# A nanobody against a UPF0102 protein, side chain by side chain

The surface covered by this nanobody ran from an exposed strand of the target, across a hydrophobic patch, to an aspartate-rich stretch near the C-terminus. The target was UPF0102 protein A3K52_02225 from Candidatus Roizmanbacteria, possibly just one domain of it. Plausible as they may look, all the structures and binding effects here were computed, and none was measured.

Target sequence: MMPSSTQVGKLGEKIATDFLTTKGFMIKERNFRTKSGEIDIIAQKDRTIFFIEVKTRVGIKKGKPYESVTPRKLSHLKHTSELYVLQNNLKTYKLSLNVISIILSKDQKVQKLDYFDDVML

Starting nanobody: QVQLVESGGGSVQAGGSLRLSCAASGSSFSDANLGWYRQAPGKQRELVAAINDEDSQLYADFVKGRFTISRDNAKNTVYLQMNSLKPEDTAVYYCKARRVDVSEYPGRYSYWGQGTQVTVSS

Predicted complex (target, then binder):
Amino acid sequence: MMPSSTQVGKLGEKIATDFLTTKGFMIKERNFRTKSGEIDIIAQKDRTIFFIEVKTRVGIKKGKPYESVTPRKLSHLKHTSELYVLQNNLKTYKLSLNVISIILSKDQKVQKLDYFDDVML
Amino acid sequence: QVQLVESGGGSVQAGGSLRLSCAASGSSFSDANLGWYRQAPGKQRELVAAINDEDSQLYADFVKGRFTISRDNAKNTVYLQMNSLKPEDTAVYYCKARRVDVSEYPGRYSYWGQGTQVTVSS
């Protein structure tokens, strides 16, 4: 049975959440949405709030050996993170924009997980 | 105190190549996340490429295989090989370095270079 792109994305977010939890992050929110964009995972460790874009794909057979991200998505992540900070009075915290890249096998096992911290200003 | 110095910028015709270098003083790159960013006049600074402490690479989609990020930890240097340059690539290019220890305070050790100009003429 082949999972849909939506099901793959949800599995990737769960894997990323579990990874972050095992690394001592506290999950603040998932799928935070505004009219200007969305943030897949918002997490905290110490005095830093982490805004995370999760990219998940299945297999490597025709994929690039490297991950890619669009400037538009990163710009939306930045803008949406600023709204989250305002709404939650977090201006005294350090902010970090991050990408987690997950490659799954066809049987939905994790083949690779890469964390790219602080990939924006 | 860590200082980052970019070099290798300049003017080139479309289709040409440049290799940017960013050398660090005062600290080692061996456990750092490194990145290249660019800013064209009137635009926001944007990610071009990043390389993590395990040498995995992340590229902005507009790169489309034309650029390669790499590092040489022995020289405390990160590189951006830029091929098939287009006029749209004209910008000031900045390197950024950041230590990666998720058990510590991520972002506390982020450092920026002062930038190097890349100009691509048609």

Numbering ran sequentially along each chain, with no antibody scheme. Every substitution was made in the binder, and each design was compared with its parent, the best design up to that point.

## CDR1, CDR2 and the exposed strand

The first design carried Asn33 to Arg, Glu54 to Asp and Pro106 to Asn, and its predicted affinity fell below the parent's. Arg33 replaced a hydrogen bond to target Asp117 with packing and a salt bridge. Position 54 still held a negative charge near target Asp114, and position 106 still had no steady contact. These contacts did not explain the decline.

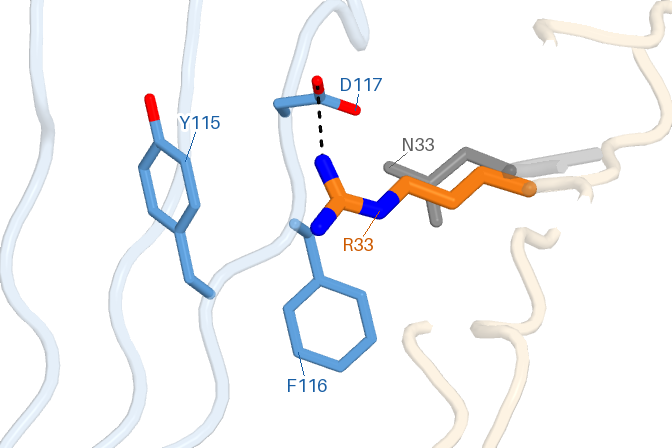
Asn33 to Arg beside target Tyr115, Phe116 and Asp117, with the old side chain gray, the new one orange and the target's residues blue. The close-ups each come from a single predicted structure, whose polar contacts are dashed; the text goes by what most predictions agree on, which may be fewer bonds.

Next came Ala50 to Gly, Tyr59 to Asp and Val102 to Ile, and predicted binding deteriorated sharply. The complex could no longer be modelled reliably. In the parent, Tyr59 had rested on target Tyr66 and paired its backbone with Glu67 and Val69. A short acid may have suited that spot poorly, although the other substitutions could also have been responsible.

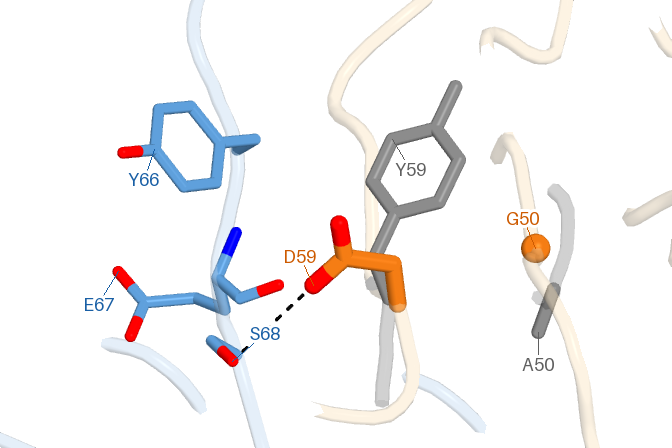
Tyr59 to Asp and Ala50 to Gly, with target Tyr66, Glu67 and Ser68.

With Gln57 to Tyr, Tyr59 to Arg and Tyr105 to Ser, the binder was predicted to grip about as well as before. Tyr57 added contacts with target Lys64 and Pro65, while Ser105 only grazed the surface. Arg59 kept both the backbone pairing and the packing on target Tyr66, suggesting that a long side chain could stand in for the ring. The parent stayed.

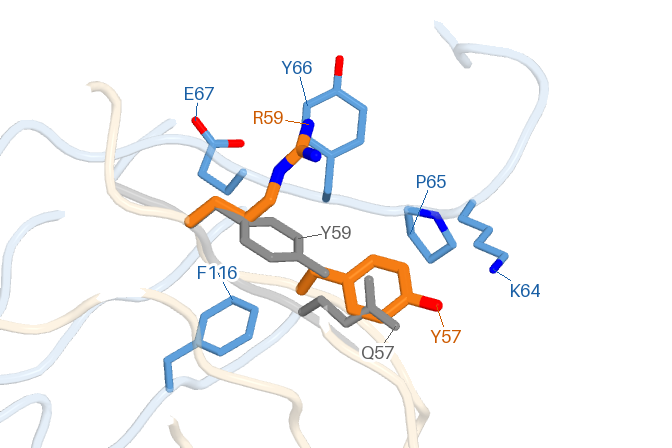
Tyr59 to Arg and Gln57 to Tyr, with target Lys64, Pro65, Tyr66 and Glu67.

In the Ser56 to Gly design, predicted recognition of the target was better. Serine had hydrogen-bonded to target Asp114 and packed against it and Phe116, whereas glycine hardly reached either. Lost contacts alone could not explain a gain, but glycine's backbone freedom may have let CDR2 settle more comfortably. This design became the parent.

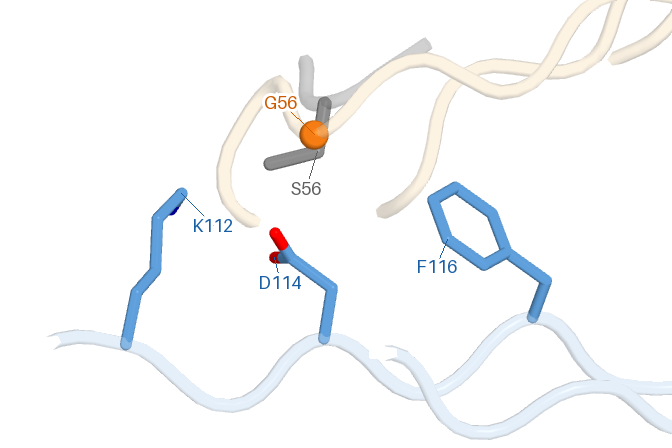
Ser56 to Gly, with target Lys112, Asp114 and Phe116.

## The CDR loops around target Tyr115 and Phe116

For predicted binding, Asn33 to Gln together with Val102 to Phe was beneficial. The longer Gln33 packed on target Phe116 and Asp117 and hydrogen-bonded to the latter's backbone. Val102 had no steady contact in this parent, but Phe102 lay against target Lys23, Phe25 and Tyr115, with a backbone hydrogen bond to Lys45. Aromatic rings and a lysine's hydrocarbon stem make natural neighbours for phenylalanine, though the credit could not be divided. Both substitutions were carried forward, despite lost contacts from binder Leu47 to target Leu74 and binder Ser110 to target Asp118.

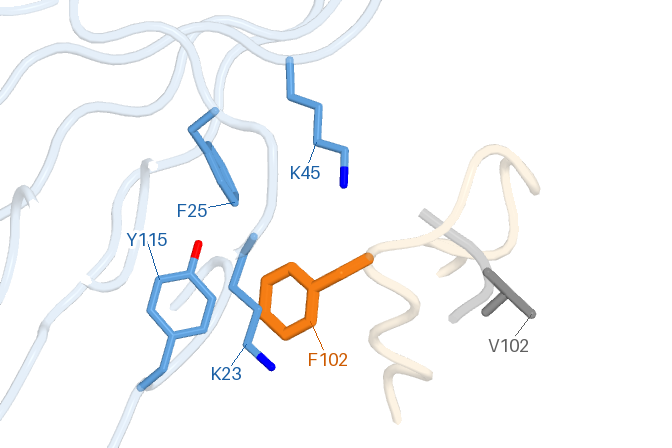
Val102 to Phe, with target Lys23, Phe25, Lys45 and Tyr115, the old binder laid onto the new pose.

Introducing Gln57 to Phe, Leu58 to Met and Tyr59 to Met lowered the predicted affinity. Phe57 reached target Lys64 and Pro65 but lost the backbone bond to Glu67, and Met59 no longer packed on Tyr66. Met58 stayed in the hydrophobic patch, trading target Ser68 for Val119. Binder Asp53 gained a salt bridge to target Lys112 but also approached the like-charged Asp114. A looser fit along the strand was one plausible cause.

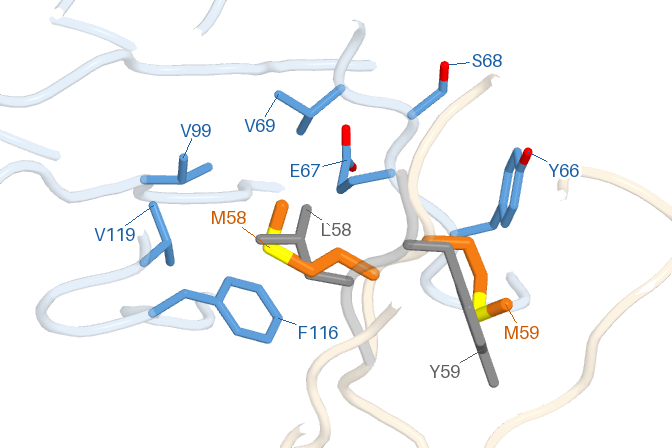
Leu58 to Met and Tyr59 to Met, with target Tyr66, Glu67, Val69, Val99, Phe116 and Val119.

The design with Gln33 to Glu, Gln57 to Glu and Pro106 to Ala also had decreased computed affinity. Its contacts at these positions were unchanged. However, Glu33 now sat against target Asp117 and Glu57 beside target Glu67, so added negative charge may have been the cost.

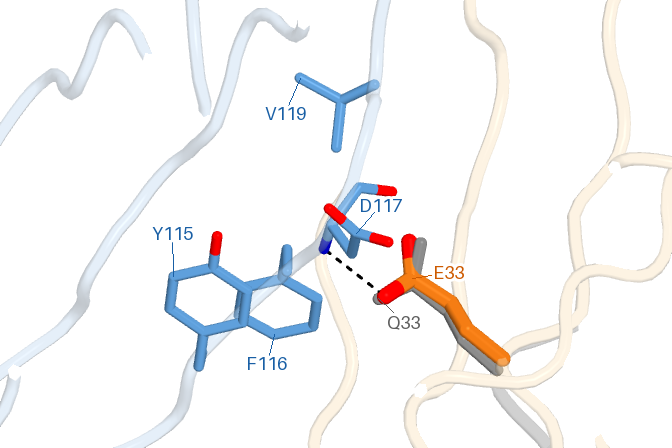
Gln33 to Glu, with target Tyr115, Phe116, Asp117 and Val119.

After Gln57 to Trp and Arg98 to Tyr, modelled binding worsened greatly. Trp57 added packing on target Pro65 and Tyr66. Tyr98 still touched target Asp117 and Asp118, and hydrogen-bonded to the former, but could not replace arginine's salt bridges. Binder Val100 also came away from Asp117, and Phe102 from target Lys23 and Phe25. The positive charge may have helped hold CDR3 in place.

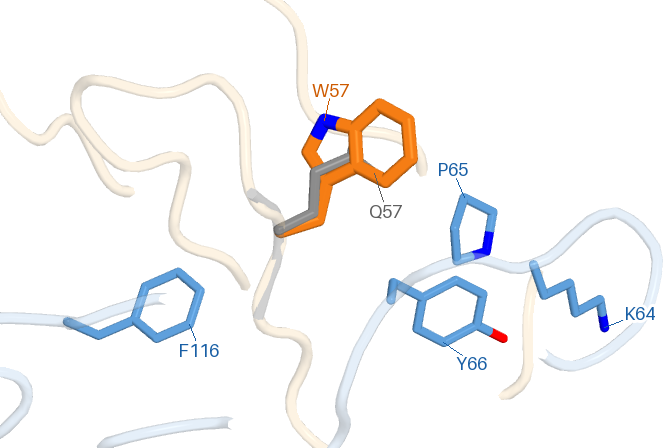
Gln57 to Trp, with target Lys64, Pro65, Tyr66 and Phe116.

With Gln57 to Asn, Leu58 to Ser and Ser103 to Tyr, the predicted grip was far weaker, and no trustworthy arrangement of the complex emerged. Leu58 had nestled among target Val69, Val99 and Phe116. A small polar serine would leave that greasy space unfilled, which made it the likeliest suspect.

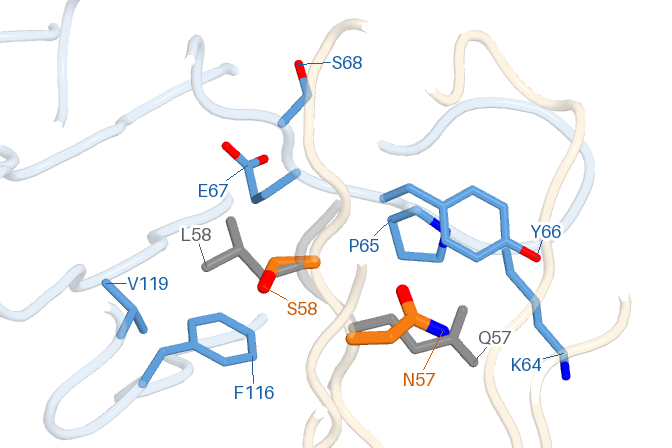
Leu58 to Ser and Gln57 to Asn, with target Tyr66, Glu67, Ser68, Phe116 and Val119, the variant laid onto the earlier design's pose.

## The far end of CDR3 and the CDR2 strand

In the design with Gln57 to Ile, Tyr105 to Ala and Pro106 to Asp, recognition was predicted to be better. Ile57 kept the backbone bond to target Glu67 and added packing on Tyr66. Positions 105 and 106 had lacked steady contacts. Now Ala105 packed on target Lys45 and Phe50, while Asp106 hydrogen-bonded to target Thr48 and the Arg47 backbone, despite lying against the like-charged Asp46. Binder Leu47 also regained target Leu74. Shedding a bulky ring and a rigid proline may have let CDR3 approach more closely. All three substitutions passed into the new parent.

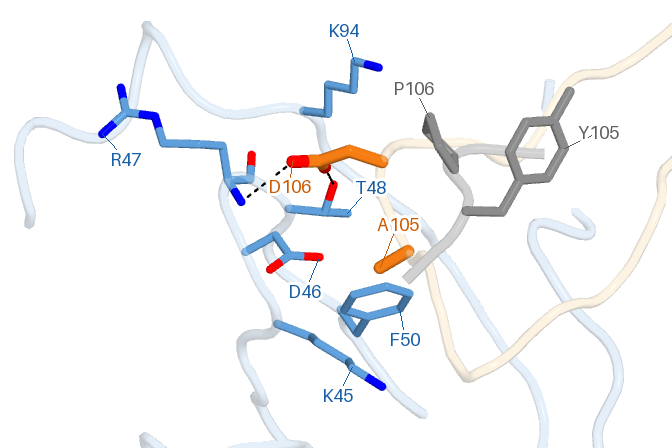
Tyr105 to Ala and Pro106 to Asp, with target Lys45, Asp46, Arg47, Thr48 and Phe50, the old binder laid onto the new pose.

Leu58 to Phe, Tyr59 to Gly and Ser110 to Phe were together strongly detrimental to predicted binding. Phe58 kept leucine's contacts and Phe110 made no steady ones, but Gly59 lost the packing on target Tyr66 and the backbone bond to Val69. In the framework, binder Tyr37 left target Val119 and binder Leu47 left target Leu74. A larger ring beside a flexible glycine may have unseated the strand.

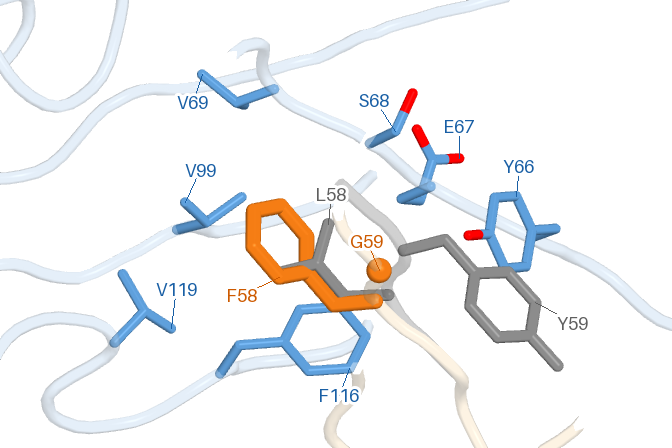
Leu58 to Phe and Tyr59 to Gly, with target Tyr66, Glu67, Val69, Val99, Phe116 and Val119.

Introducing Gln33 to Phe, Asn52 to Val and Ile57 to Trp cut the predicted affinity severely, leaving the binder's placement uncertain. In the parent, Asn52 had hydrogen-bonded to target Asp114 and the Tyr115 backbone, and Gln33 to the Asp117 backbone. Neither replacement side chain could make such bonds, a possible reason for the loss.

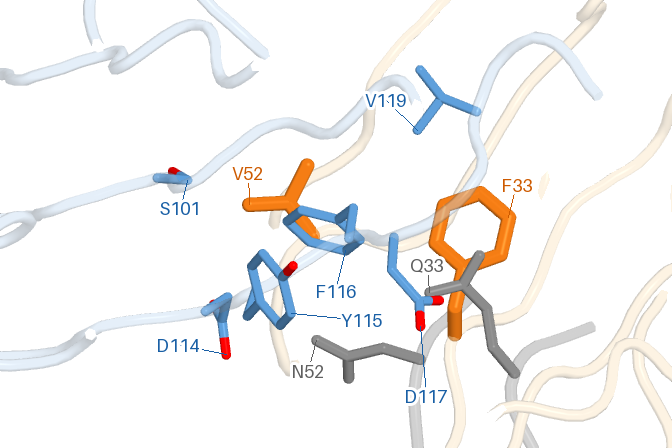
Gln33 to Phe and Asn52 to Val, with target Asp114, Tyr115, Phe116 and Asp117.

The design carrying Ile57 to Glu and Ser103 to Arg fell below its parent in computed affinity. Position 103 only brushed target Lys45, before and after. Glu57 kept its backbone bond but gave up the packing on target Tyr66, and again put an acid near Glu67.

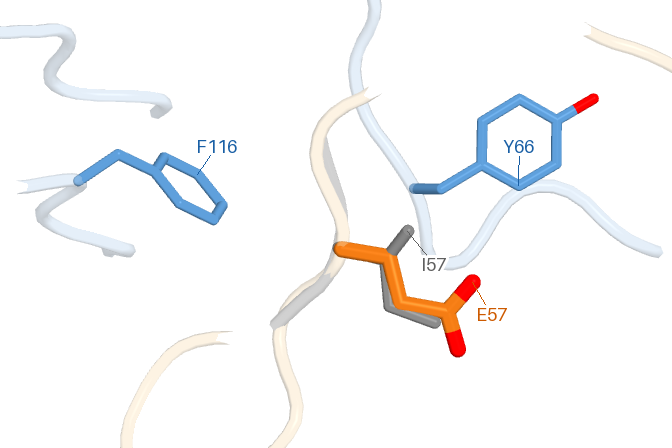
Ile57 to Glu, with target Tyr66 and Phe116.

Following Leu58 to His and Tyr59 to Trp, predicted binding deteriorated steeply. His58 retained only target Val99 and Phe116, and Trp59 lost the backbone pairing, merely skimming the strand. Binder Tyr37 and Arg45 lost target Val119 and Leu121 respectively, although binder Leu47 picked up Val119. A polar ring next to a very large one apparently fitted poorly.

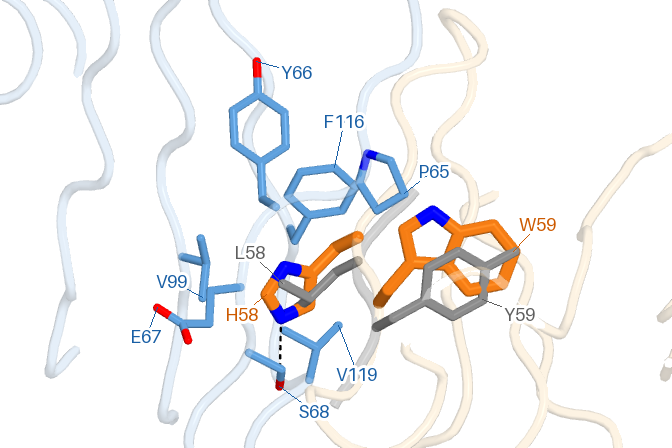
Leu58 to His and Tyr59 to Trp, with target Tyr66, Glu67, Ser68, Val99 and Phe116.

With Leu58 to Ile and Phe102 to Leu, the binder was expected to hold the target less well. Ile58 lost only target Ser68, and Leu102 kept all of phenylalanine's partners, which by now included target Phe19. The contacts explained little, though branching at 58 or the missing ring at 102 could have loosened the packing.

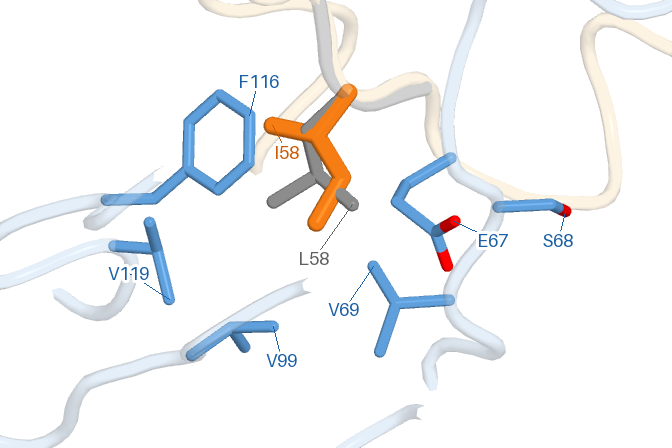
Leu58 to Ile, with target Glu67, Ser68, Val69, Val99 and Phe116.

## The whole interface

The best design combined Asn33 to Gln, Ser56 to Gly, Gln57 to Ile, Val102 to Phe, Tyr105 to Ala and Pro106 to Asp. It was predicted to bind far better than the starting nanobody, with a confidently modelled interface.

Final nanobody: QVQLVESGGGSVQAGGSLRLSCAASGSSFSDAQLGWYRQAPGKQRELVAAINDEDGILYADFVKGRFTISRDNAKNTVYLQMNSLKPEDTAVYYCKARRVDFSEADGRYSYWGQGTQVTVSS

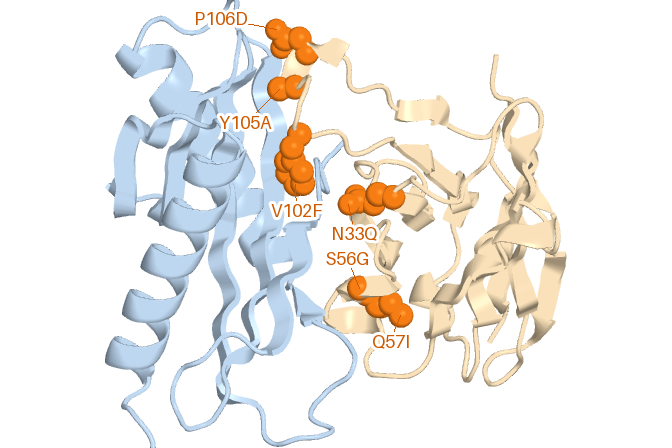
The final complex, with the target pale blue, the binder pale orange and the side chains that differ from the start as orange spheres.

Only Ser56 to Gly was tested alone, so the other preferences remained inferences. Along the exposed strand, the predictions favored backbone pairing from binder positions 57 to 61, with Ile57 and Tyr59 against target Tyr66, Leu58 in the hydrophobic patch, and glycine just before them at 56. Every design that replaced Leu58 was predicted to bind worse.

At the acidic stretch, they favored neutral hydrogen-bonding amides at binder positions 33 and 52, with Lys96, Arg98 and Arg108 supplying positive charge to target Asp117 and Asp118. Further along CDR3, they favored an aromatic ring at 102, a small residue at 105 and a hydrogen-bond acceptor at 106. Framework residues Tyr37, Arg45, Leu47 and Trp112 completed the packing on target Leu74, Val119 and Leu121.

The predictions argued against acids at binder positions 33, 57 and 59, tryptophan at 57 or 59, polar residues at 58, and anything that broke the strand pairing or removed the charge at 98.